# An antibody Fv against a Paenibacillus DUF3024 domain-containing protein

Target: MDDFTKKRIQKIMDHYTENAVPEHVKSQMKISYKIRGNHVTLIEERQAFQSDKWVQLPVAQFRMDEKVWKVYWQDSKGKWYYIDDIDPNEDFETQLKIVDEGHNGMFWG

Starting Fv, numbered sequentially along each chain: VH: QVQLVQSGAEVKKPGSSVKVSCKASGGQLMGNRVEYSWVRQAPGQGLEWMGGIIRVYGAANYAQKFQGRVTITADESTSTAYMELSSLRSEDTAVYYCARNNIKHLRDVWGQGTTVTVSS VL: DIQMTQSPSSVSTSVGDRVTITCRASQDIKKGVAWYQQKPGKAPKLLIYDANKLHSGVPSRFSGSGSGTDFTLTISTLQPEDFATYYCQQLFDTPLTFGGGTKVDIK

All structures and changes in binding described here are computed predictions, not measurements.

## Heavy CDR-H2 and CDR-H3

Swap in heavy Y57Q and the Fv ends up a weaker binder in the prediction. The CDR-H2 tyrosine has no steady contact with the target, and the mutant cannot be placed with confidence, so contacts do not explain the loss.

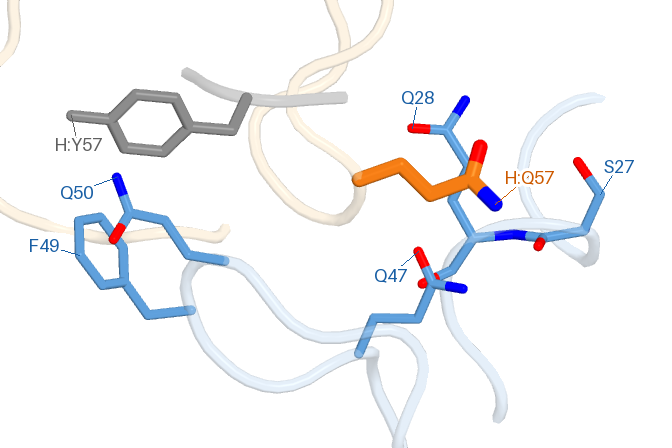
Heavy Y57Q laid onto the parent's pose near target Q28, Q47 and F49, with the old side chain gray, the new one orange and target residues blue. Throughout, dashed lines are the polar contacts of just the one model drawn; a bond that most other predictions lack is treated as absent in the text.

Heavy I54T, also in CDR-H2, hurts predicted binding. The isoleucine rests against target V25, while the mutant has no reliable pose. Threonine is smaller and carries a hydroxyl, which probably makes it a poorer partner for valine.

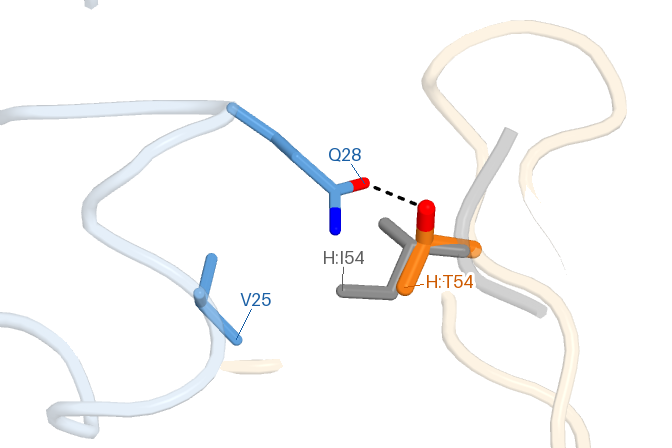
Heavy I54T with target V25 and Q28.

Introduced into CDR-H3, heavy N102H improves the computed affinity. The asparagine hydrogen-bonds to the backbone of target W108. Histidine keeps that bond and also lays its ring against the tryptophan, while heavy R107 gains a hydrogen bond to the backbone of target G109. Adding packing without giving up the polar contact is the likely advantage. N102H enters the parent sequence.

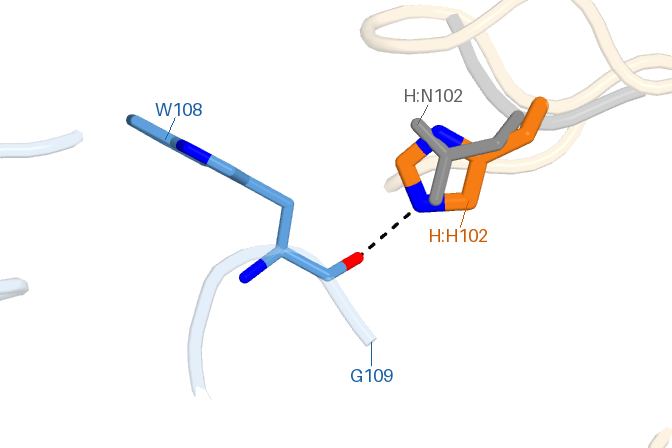
Heavy N102H with target W108 and G109.

Swap in heavy Y57L and the model gives a stronger binder. In the current parent, the tyrosine lies against target F49. Leucine instead fits against target Q28, R46 and Q47, and its backbone hydrogen-bonds to that of target Q50, a residue the backbone of heavy G58 now bonds to as well.

Some contacts go, including heavy I54 with target Q28, heavy K104 with target A20 and the new heavy R107 bond, and heavy R33 comes near the like charge of target R46. A compact hydrophobic side chain seems to seat the loop well enough to outweigh this, which glutamine did not achieve in the earlier background. Y57L is kept.

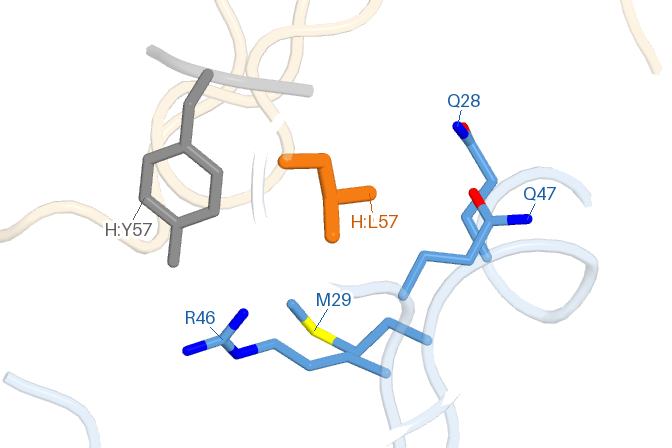
Heavy Y57L with target Q28, M29, R46 and Q47, the old binder laid onto the new pose.

## Around the target's H24 helix and W108

Light L96F, in CDR-L3, hurts predicted binding badly. Both side chains lie against target H24, but the surroundings shift: heavy I103 trades target M29 for P22, and light K30 loses its salt bridges to target E18 and E23. The larger ring may not fit beside H24 without displacing its neighbours.

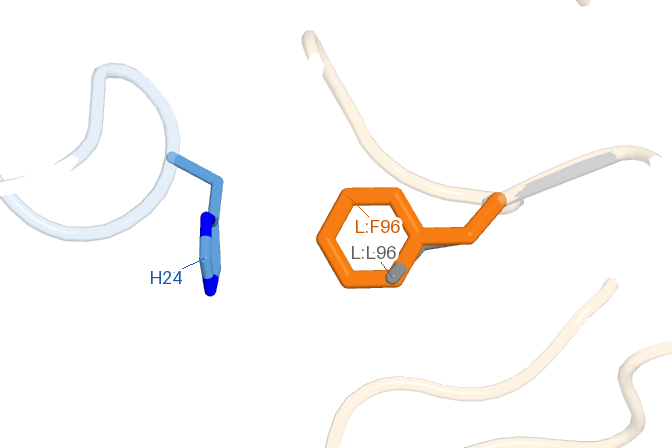
Light L96F with target H24, the old binder laid onto the new pose.

With heavy K104I, the computed affinity is about the same. This CDR-H3 lysine looks essential, hydrogen-bonding to target Y16 and the A20 backbone, pairing with D100 and leaning on W108. Isoleucine offers only packing, against target I31 and W108, and light K30 loses its bridge to target E18. Hydrophobic contact may compensate, since a lysine must pay to shed its water before forming those bonds. The parent sequence keeps K104.

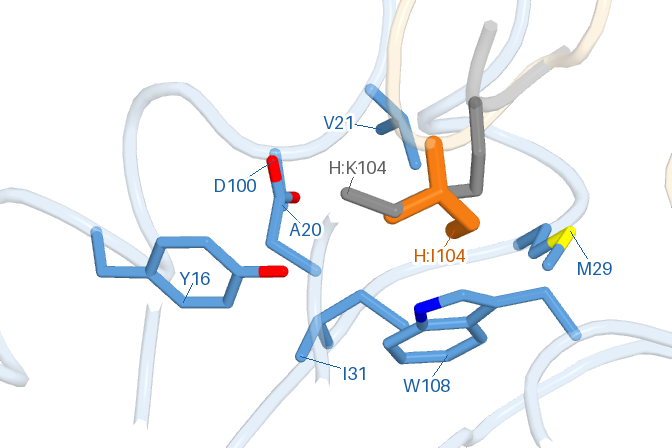
Heavy K104I among target Y16, A20, I31, D100 and W108.

Swap in light F92D and the result is a weaker predicted binder. Like the phenylalanine, the aspartate sits against target E23 and makes a main-chain hydrogen bond with target H24. It also puts a negative charge next to that glutamate, and light T94 loses contact with H24. Repulsion and the loss of the ring are plausible causes.

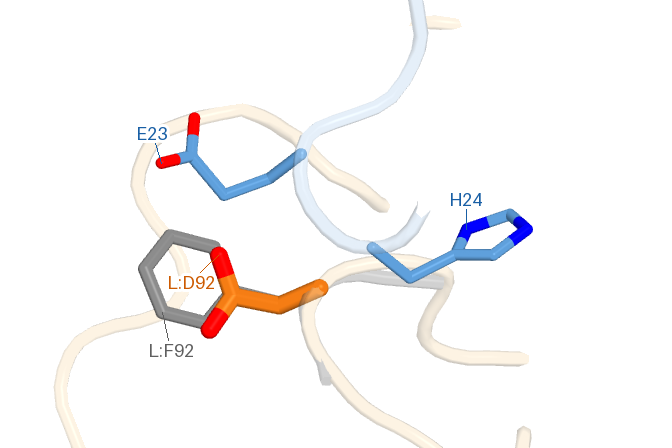
Light F92D with target E23 and H24.

Heavy G31T+R33I+E35T, all in CDR-H1, is modelled to hurt binding severely. Position 31 only grazes the target with either residue. Isoleucine at 33 keeps contact with target W108 and adds M29, but gives up the arginine's salt bridge to target E44. Threonine at 35 loses the glutamate's hydrogen bond to target H24, and light K30 again lets go of target E18. The lost heavy-chain polar contacts are the natural suspects, though their effects cannot be separated.

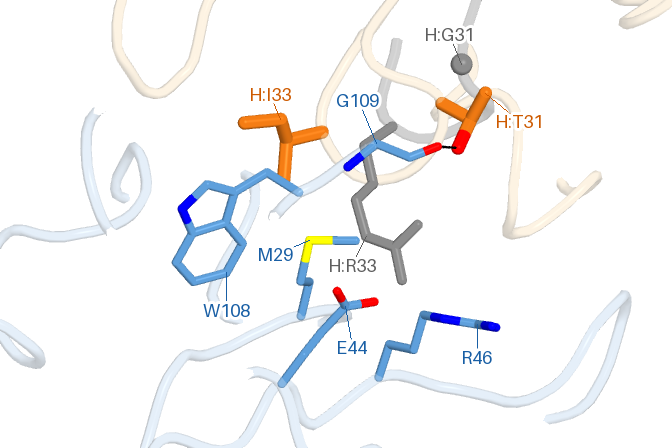
Heavy R33I and G31T with target M29, E44, R46, W108 and G109.

Combining heavy G31L+I54M with light F92T+L96I leaves the computed affinity seriously compromised. In the parent, heavy G31 just brushes target G109, heavy I54 meets target V25, and light F92 and L96 engage target E23 and H24 between them. The mutant has no trustworthy pose. Disturbing several supports of one helix may be too much, but no single substitution can be blamed.

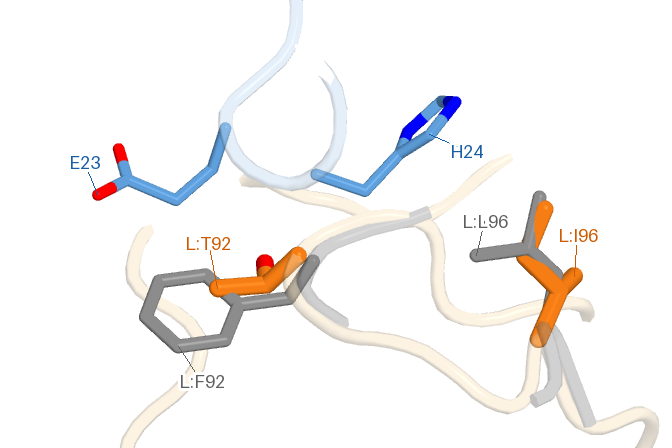
Light F92T and L96I laid onto the parent's pose beside target E23 and H24.

## The heavy-chain loops around target M29, E44 and R46

Swap in heavy I103V and the Fv is expected to bind more weakly. Isoleucine at this CDR-H3 position packs against target V25 and M29, whereas valine only skims V21, P22 and M29. Heavy K104 also loses its bond to the target A20 backbone, although heavy R33 gains packing with target E44. Valine, one carbon smaller, appears too short for this hydrophobic patch.

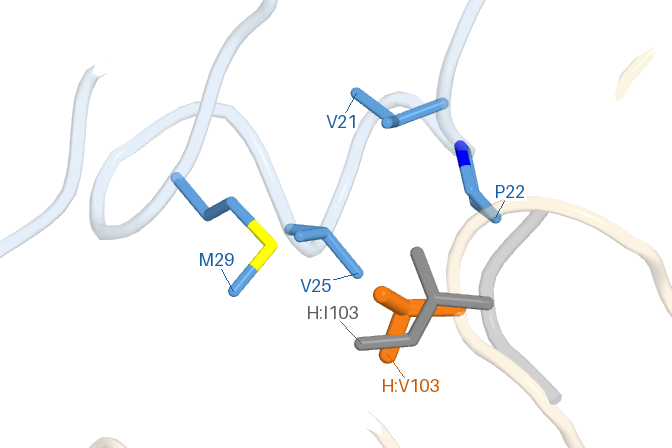
Heavy I103V with target V21, P22, V25 and M29.

Heavy L57I+G58D+I103T does major harm to predicted binding. The parent uses these positions to hold target Q28, R46, Q47 and Q50 from CDR-H2, and V25 and M29 from CDR-H3. The mutant's pose is too uncertain to read. A small, polar threonine at 103 should fare poorly given the valine result, but branching near the backbone at 57 or losing glycine's flexibility could also matter.

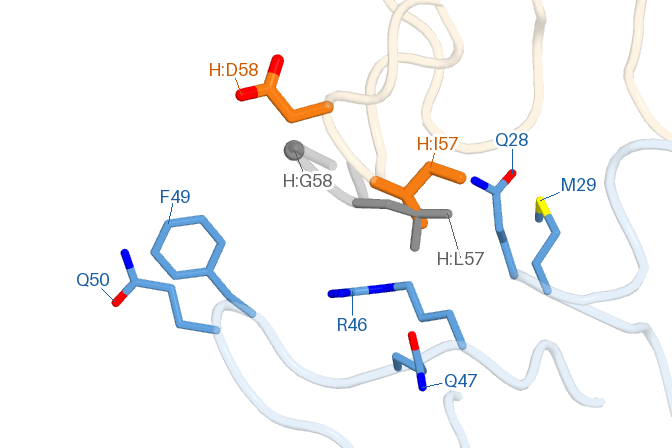
Heavy L57I and G58D with target Q28, R46, Q47, F49 and Q50.

Introduced together, heavy R33H+V56I+I103L and light T94P improve the modelled affinity. Heavy H33 replaces the salt bridge to target E44 with a hydrogen bond and packing, stays against W108 and bonds to the G109 backbone. It also removes the arginine's charge from beside target R46.

Heavy I56 contacts target R46 as valine did, heavy L103 keeps target M29 while exchanging V25 for P22, and light P94 stays against target H24. The histidine shows the richest change in contacts, but it is not tested alone, so the gain belongs to the set. All four join the parent sequence.

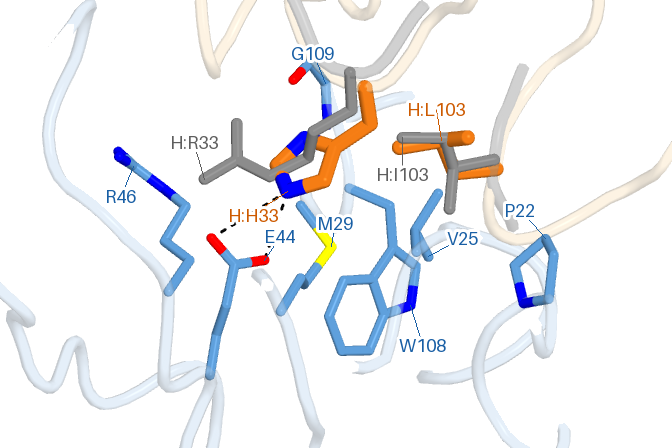
Heavy R33H and I103L with target P22, M29, E44, R46, W108 and G109.

Swap in heavy I54N+R55F+G58S and the prediction is a much weaker binder, in a different pose. Position 54 leaves target V25 and only grazes R46. Position 55 loses its faint contact with target F49, and 58 loses its backbone bond to target Q50. The result fits a preference for a hydrophobe at 54 and glycine at 58, without isolating either.

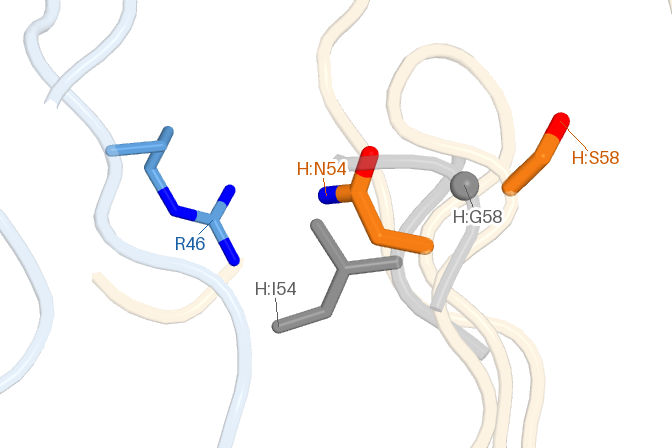
Heavy I54N and G58S with target R46, the old binder laid onto the new pose.

## The target's C-terminal stretch and the rim of the site

Heavy A59T+H105V with light G32S helps predicted binding. Heavy T59 turns a glancing contact with target Q28 into a hydrogen bond. Heavy V105 gives up the histidine's bond to the target D100 backbone but stays against E101, and light S32 just reaches target E23. CDR-H1 also settles in, with heavy M30 against target G105 and G109, and heavy N32 against G109. The new bond and added packing may outweigh the lost bond, though individual contributions are unknown. All three substitutions are carried forward.

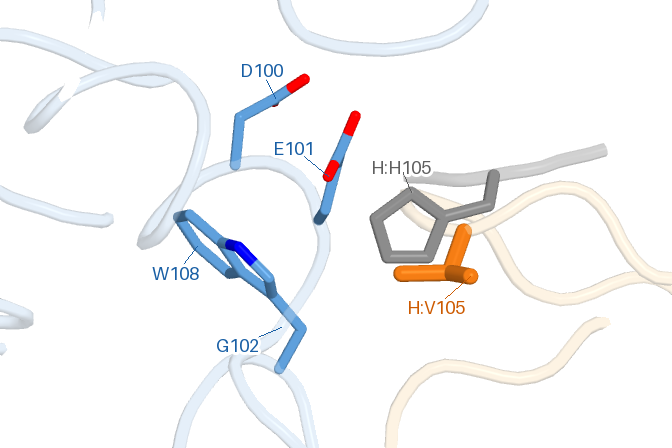
Heavy H105V with target D100, E101, G102 and W108.

With heavy N32Y+E35D and light L91I+D93W, the computed affinity is heavily compromised. In the parent, heavy N32 lies against target G109 and bonds to it backbone to backbone. Heavy E35 and the light L91 backbone hydrogen-bond to target H24, which light D93 only brushes. No dependable pose emerges for the mutant. Aspartate may fall short of H24 and the new aromatics may crowd the site, but both ideas are conjecture.

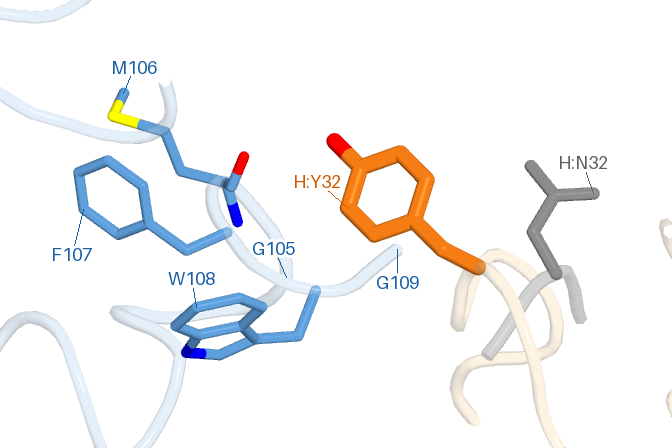
Heavy N32Y laid onto the parent's pose near target G105, W108 and G109.

Swap in heavy N101E and the Fv is predicted to bind much like the parent. Neither residue at this CDR-H3 position holds a steady contact with the target, which probably explains why the charge matters so little. The substitution is not kept.

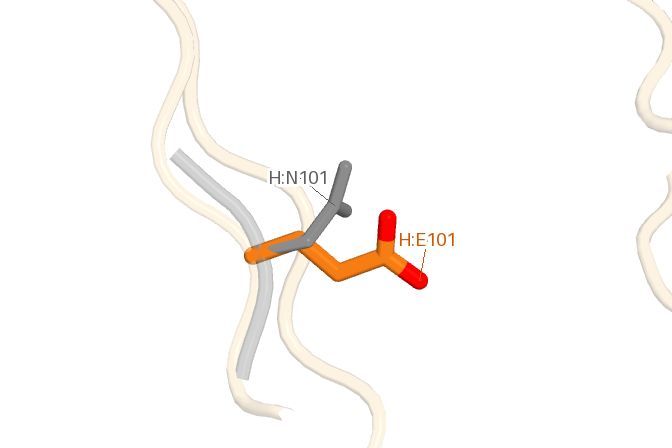
Heavy N101E, with no target residue close enough to be drawn.

## What the target wants from a binder

The best design carries heavy R33H+V56I+Y57L+A59T+N102H+I103L+H105V and light G32S+T94P. It has a confidently modelled interface and is predicted to bind far better than the starting Fv.

Final sequence: VH: QVQLVQSGAEVKKPGSSVKVSCKASGGQLMGNHVEYSWVRQAPGQGLEWMGGIIRILGTANYAQKFQGRVTITADESTSTAYMELSSLRSEDTAVYYCARNHLKVLRDVWGQGTTVTVSS VL: DIQMTQSPSSVSTSVGDRVTITCRASQDIKKSVAWYQQKPGKAPKLLIYDANKLHSGVPSRFSGSGSGTDFTLTISTLQPEDFATYYCQQLFDPPLTFGGGTKVDIK

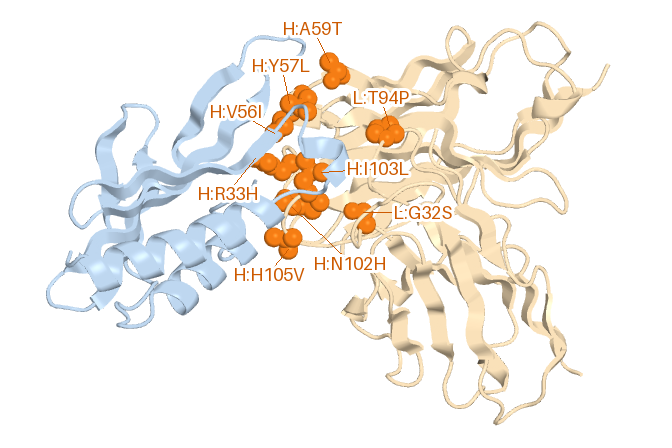
The final complex, with the target pale blue, the binder pale orange and side chains that differ from the start as orange spheres.

At the target's E23–V25 helix, the predictions favor a close fit around H24: hydrogen bonds from heavy E35 and the backbones of light L91 and F92, with packing from light P94 and L96. They favor leucine over phenylalanine at light 96, no acid at light 92 beside target E23, and isoleucine at heavy 54 against target V25.

At target W108 and G109, they favor side chains that both pack and hydrogen-bond. Histidine does this at heavy 102 and, as part of a combination, at heavy 33, where it also engages target E44. Heavy 104 accepts either lysine's polar network or isoleucine's packing.

Across target Q28, M29 and R46–Q50, the preference is for well-sized aliphatic residues: leucine at heavy 57 and isoleucine or leucine at heavy 103. Heavy G58 and T59 add hydrogen bonds to target Q50 and Q28, though neither is tested alone.

The predictions argue against shrinking the hydrophobic contacts at heavy 54 and 103, adding bulk beside target H24, or placing negative charge against target E23. Every mutant that replaces heavy E35 or G58 also fares badly, so both are best left in place, although each is only ever changed alongside other residues.